Editing a minibinder against a Streptomyces I36 protein

The target is a peptidase inhibitor family I36 protein from Streptomyces.

Target sequence: MTSTRNSRIAAMAAGGVLALTAALGSGAGAASAGERAWAGCERGEICVYSGPGGTGTRCDWYPDDPDWLTGAETCTIRVRSIWNNGEAGGFDDVKFYFDTDYRNYYACARNQWRGETGPDAGVKLRSHRWSKTC

Starting binder sequence: QELPEFLKNLSPEESKEFKDFLKEFEEEMKKNGVKTPEQEAEFMNEAMKQNGMSEKLDNYPKMDPETQLFEKLTLYRQYKKQQRKQQQ

Every structure and outcome here is computed rather than measured, with each effect judged by comparing predicted interfaces.

The first design makes two edits to the binder, N51L in helix 2 and F70W in helix 3, and the predicted outcome for binding is a decline. One replaces a polar amide with a hydrophobic side chain, and the other enlarges an aromatic ring. Neither this design nor the starting one can be placed reliably on the target, so contacts cannot explain the result. The starting sequence remains the working design.

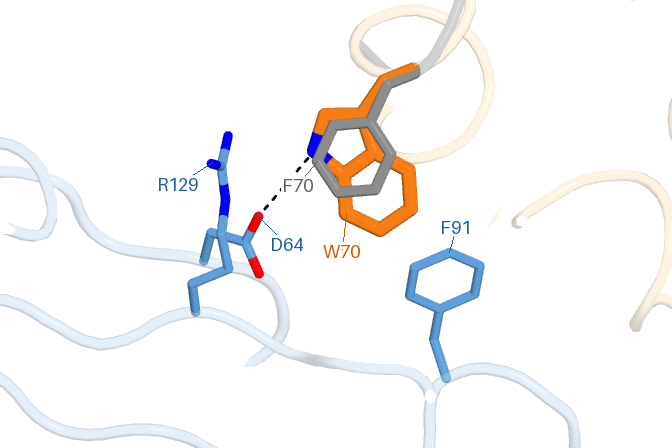
F70W near target D64, F91 and R129, with the old binder laid onto the new pose, the old side chain in gray, the new one in orange and target residues in blue. In every panel, a dashed line is a polar contact in that particular model; the text goes by what most predictions agree on, which may be fewer bonds.

According to the prediction, M48R in helix 2 together with T74I in helix 3 makes the binder about as good as before at holding the target. Its placement is still uncertain. The added charge and the added hydrophobic surface may each do little, or they may cancel. Neither edit is kept.

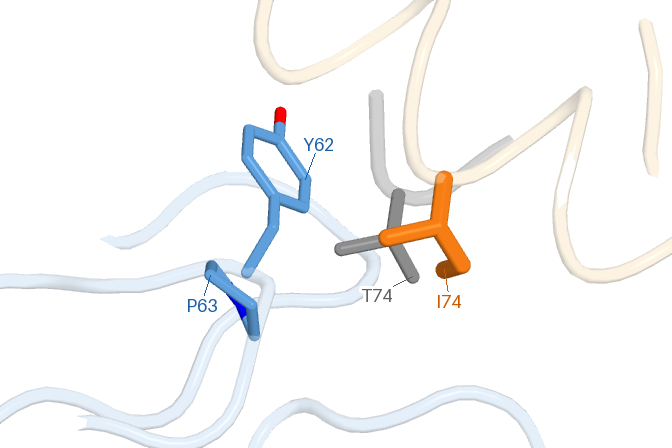
T74I beside target Y62 and P63.

Swap in L10A in the loop before helix 1 and E24R within that helix, and the binder ends up with weaker predicted binding. The edits trim a hydrophobic side chain and reverse a charge, but without a trustworthy pose the loss cannot be traced to either. Both are dropped.

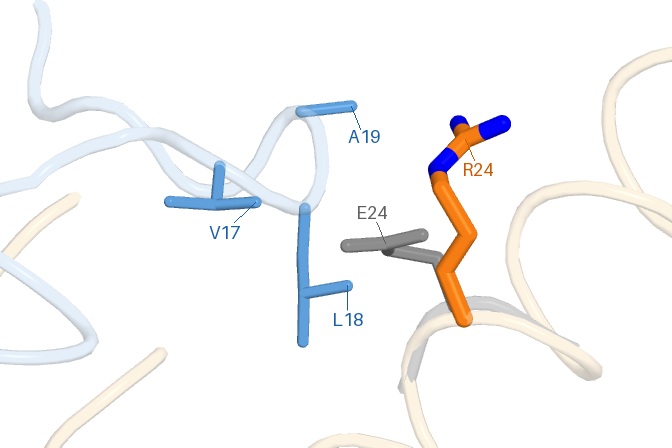
E24R near target V17, L18 and A19, with the old binder laid onto the new pose.

The next design carries M48R alone, and the computed verdict is that it destabilizes binding. Again there are no dependable contacts to read, and the working design stays as it is. The comparison is still useful: since M48R hurts alone but is roughly neutral alongside T74I, the isoleucine may have been making up the difference.

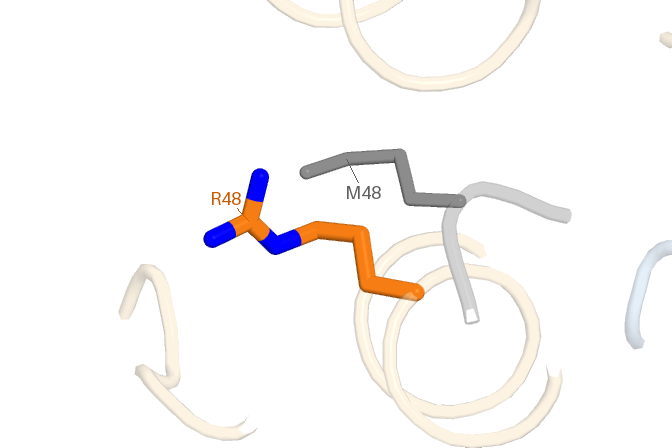
M48R, with no target residue close enough to be drawn.

A design with S11P, in the loop before helix 1, and T74I is expected to bind more strongly than the working design. A credible pose now emerges, in which binder P11 rests against target R43 and binder I74 lies against target Y62 and P63. Isoleucine offers those two rings a nonpolar surface where threonine carries a hydroxyl, and proline may steady its loop by restricting the backbone. The earlier comparison suggests that T74I contributes, though this design does not separate the two edits. Both enter the working design.

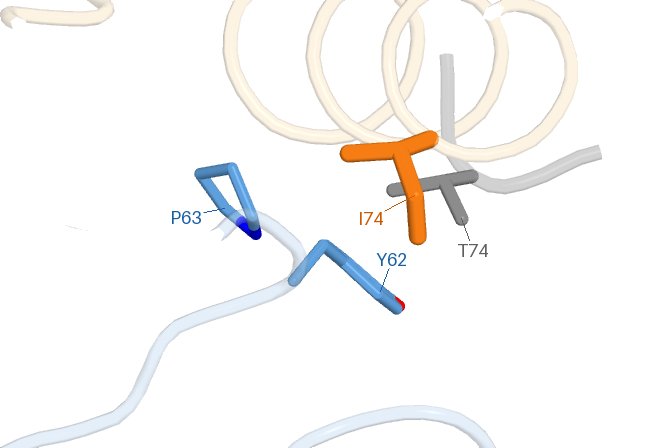
T74I with target Y62 and P63.

The binder next receives E28D in helix 1 and D64Y in the loop before helix 3, and the outcome is a steep decline in predicted binding. Beforehand, binder E28 lies against target M12 and V17, while binder D64 only grazes target K132. Afterward the binder has no reliable placement. Aspartate keeps glutamate's charge but may be too short to reach the same partners, and tyrosine removes a negative charge near a lysine while adding bulk. Either could be responsible, and both are discarded.

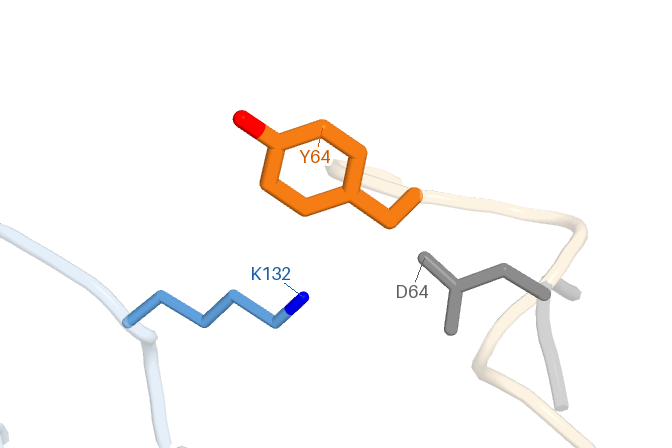
D64Y near target K132, with the variant laid onto the earlier design's pose.

By the prediction, E5Y in the binder's opening loop makes it worse at holding the target. Binder E5 sits against target G89, whereas the tyrosine only brushes target A88. The pose also moves, so that binder F21 loses its contact with target L18 and binder Y79 loses a hydrogen bond to the backbone of target A19. The ring seems to fit this target loop poorly, with costs well beyond the edited position. The working design keeps E5.

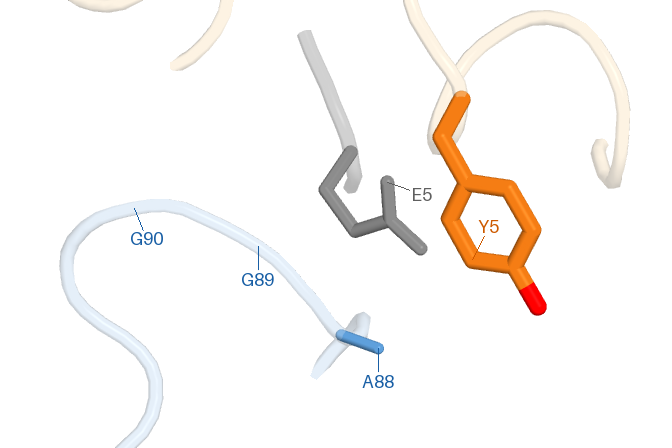
E5Y beside target A88, G89 and G90.

Put in F70W by itself and the binder comes out stronger in the prediction. Binder F70 touches target F91. With a shift in pose, W70 keeps that contact and also reaches target E87 and G90, so the larger ring plausibly helps by covering more of this loop. The same edit was part of the first design, which fared worse, but that one included N51L and lacked P11 and I74. An edit from a losing pair can therefore deserve a test of its own. F70W joins S11P and T74I in the working design.

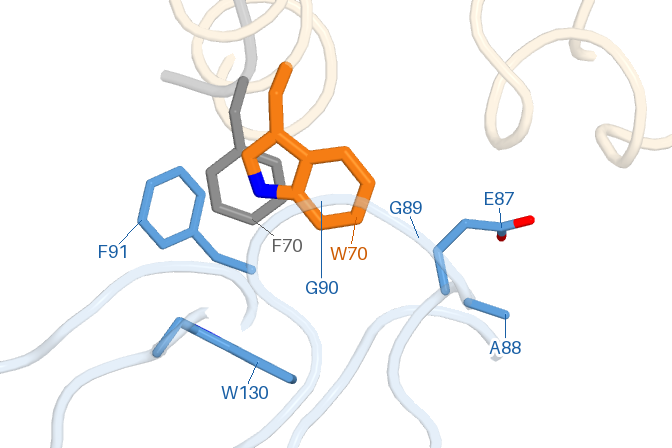
F70W with target E87, A88, G89, G90, F91 and W130.

For E42K and N51L, both in helix 2, the computed verdict is strongly destabilizing for binding. Binder E42 has no consistent partner on the target, and binder N51 only skims target A72, yet the edited binder no longer settles into a dependable pose. Such sparse contacts do not explain so large a loss. N51L has now appeared in two losing designs, which makes it suspect, although it has company both times. Neither edit is kept.

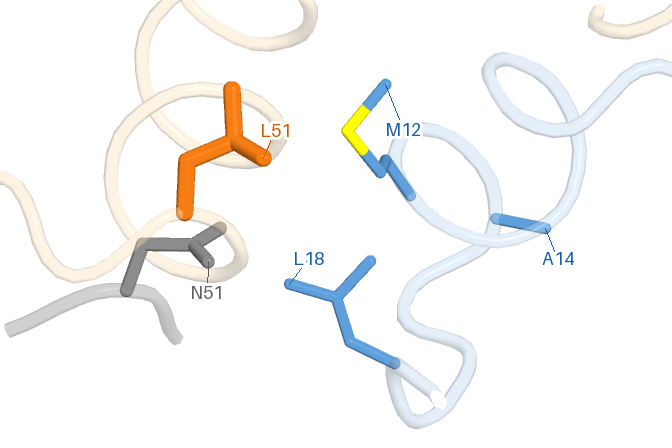
N51L near target M12, A14 and L18.

A design combining E13K and E17Q in helix 1 with M53L and S54F in the loop after helix 2 is expected to bind far more weakly than the working design. Its placement becomes uncertain. Of the original residues, binder E13 makes no lasting contact and E17 just reaches target A23, while binder M53 and S54 sit against target P63 and P66, respectively. Reshaping those loop side chains may spoil their fit against the prolines, but the helix edits also make the binder more positive, and the effects cannot be separated. All four are dropped.

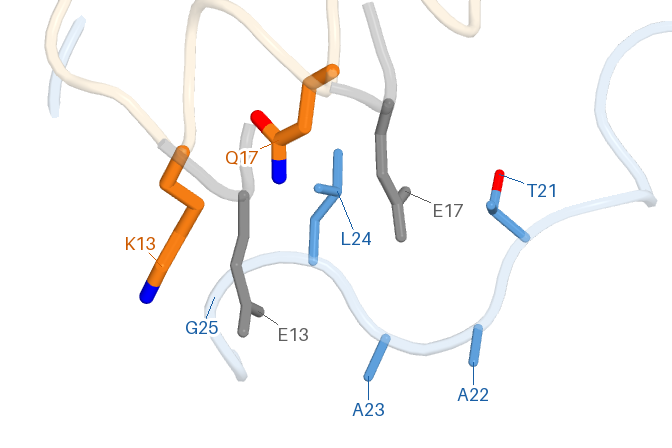
E17Q and E13K with target T21, A22, A23, L24 and G25, with the variant laid onto the earlier design's pose.

F43M in helix 2 and Y76Q in helix 3 are made together, and predicted binding falls sharply. Binder F43 presses against target I9, binder Y76 has no regular target contact, and the edited design lacks a reliable pose. A flexible methionine may support the target's isoleucine less well than a flat ring does, or removing two aromatic residues may disturb the binder's own helix packing. The working design keeps both rings.

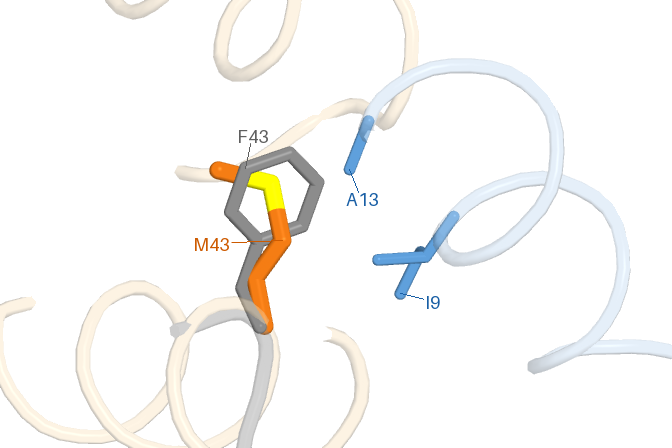
F43M near target I9 and A13, with the variant laid onto the earlier design's pose.

The prediction has E24I in helix 1 with R77Y in helix 3 making the binder much worse at holding the target. The pose shifts, and binder I24 finds target M12 where E24 had no stable partner. Binder R77 lies against target Y62 and forms a salt bridge with target E87, despite the nearby positive charge of target R43. Y77 still meets Y62, but offers E87 only a hydrogen bond. Losing the charge pair may outweigh both the new hydrophobic contact and the relief from repulsion, though neither edit is tested alone. Both are set aside.

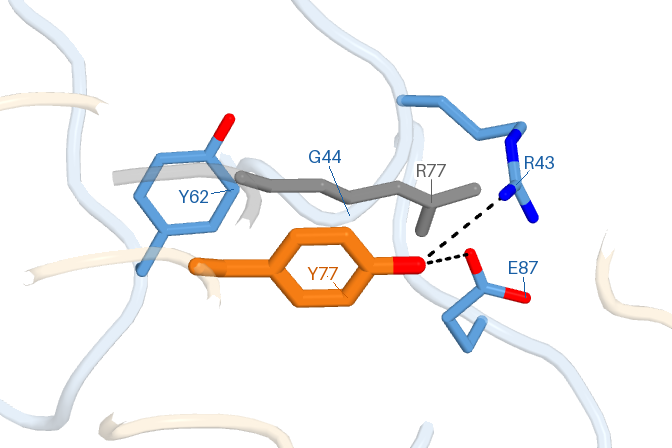
R77Y among target R43, G44, Y62 and E87.

Bring in K31E in helix 1, M48R and Q50A in helix 2, and E71H in helix 3, and the binder ends up with far stronger predicted binding. Binder A50 nestles against target A10, which Q50 only grazed, and binder E31 lightly touches target N6, where K31 had no consistent contact. Binder positions 48 and 71 have no lasting target partner before or after.

The pose shifts as well. Binder F21 and F25 gain contacts with target I9, and binder L10 with target E87. In exchange, binder G52 loses a backbone hydrogen bond with target A72, S54 leaves target P66, and W70 leaves target E87. The small alanine may let the target's N-terminal segment settle closer to helices 1 and 2, but no single edit can take the credit. M48R, unfavorable alone in the starting sequence, may simply be tolerated here. All four edits pass into the working design.

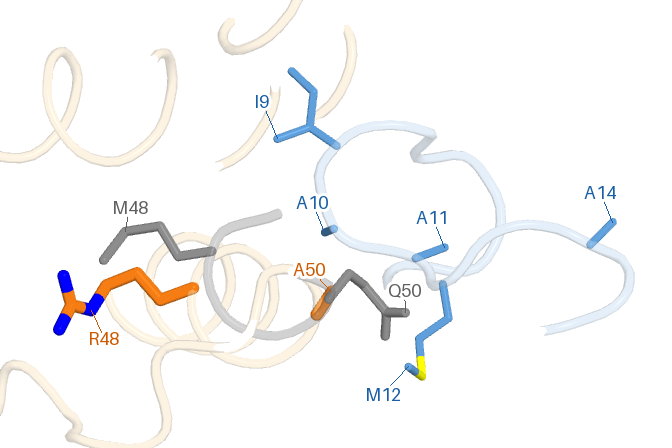
Q50A and M48R with target I9, A10, A11, M12 and A14.

With E66D in helix 3, the computed verdict is roughly neutral for binding. Neither the glutamate nor the aspartate holds a contact with the target, and the charge is preserved, so shortening this side chain probably changes little at the interface. The working design retains E66.

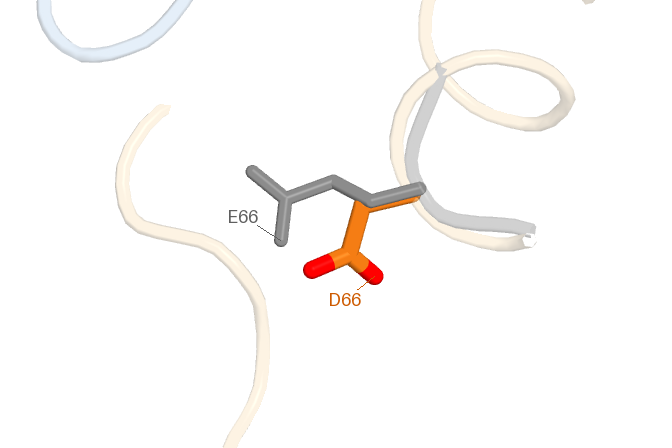
E66D, with no target residue near enough to be drawn.

The design with F25M and N32L in helix 1, E46M in helix 2 and M53R in the following loop engages the target, as modelled, far less strongly than the working design does. All four original residues are at the interface. Binder F25 touches target I9, E46 touches target T4, and M53 touches target P63. Binder N32 lies against target S3, T4 and N6 and hydrogen bonds to the backbone of target R5 and N6. After the edits, no pose is dependable. Leucine's side chain cannot make those hydrogen bonds, and arginine puts a charge where methionine met a proline ring, so there are several plausible causes. None of these edits is kept.

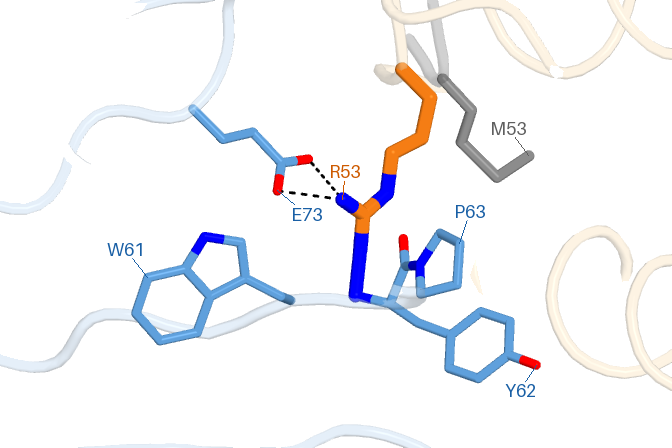
M53R near target W61, Y62, P63 and E73.

A design with A47F in helix 2 and E55V in the following loop is expected to show much weaker binding than the working design. Binder A47 fits against target I9 and A10, whereas F47 meets target I9 and A13. Binder V55 keeps the contact E55 had with target P66 and removes a like charge near target D64, but gives up both the packing and the hydrogen bond with target Y102.

As the pose moves, binder E5 gains a contact with target A88, but E28 loses its hydrogen bonds to the backbone of target R8 and I9, and binder F43 parts from target A10. The bulky ring may be pushing the target segment out of place, although the loss at target Y102 could matter too. Both edits are rejected.

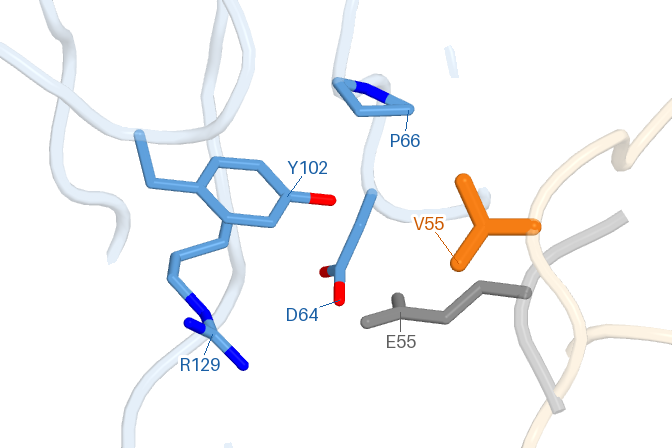
E55V with target D64, P66, Y102 and R129.

The best design overall carries S11P, K31E, M48R, Q50A, F70W, E71H and T74I. Its predicted binding is far better than that of the starting design, and its interface is modelled with confidence.

Final binder sequence: QELPEFLKNLPPEESKEFKDFLKEFEEEMKENGVKTPEQEAEFMNEARKANGMSEKLDNYPKMDPETQLWHKLILYRQYKKQQRKQQQ

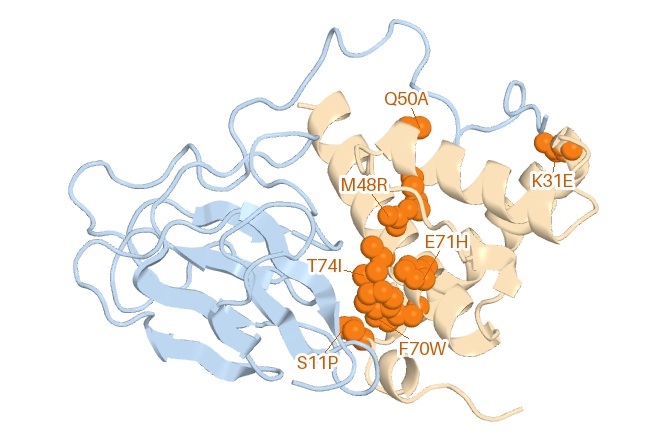
The whole final complex, with the target in pale blue, the binder in pale orange and the side chains that differ from the start as orange spheres.

The predictions favor a binder that holds both the target's N-terminal segment and its loops around Y62 and F91. At the N-terminal segment, they favor aromatic side chains at binder 21, 25 and 79 around target I9, with F43 and small alanines at 47 and 50 against target A10. Binder E28, N32 and N51 add polar side chains that hydrogen bond to the segment's backbone.

At the loops, they favor a large aromatic at binder 70 against target F91 and W130, a branched hydrophobic residue at 74 against target Y62 and P63, and methionine at 53 beside that same proline. Binder P11 rests on target R43, E5 lies against target G89, and E55 hydrogen bonds to target Y102. Positive charges on helix 3 complement the target's acids: binder R77 pairs with target E87, K81 with target E45, D60 and E73, and K85 with target E73.

The predictions argue against tyrosine at binder 5. They also disfavor designs that add bulk at 47, shorten E28, remove the rings at 25 or 43, make 32, 51 or 55 hydrophobic, or take the charge from 77. Those warnings are less certain, since each comes from edits made in combination.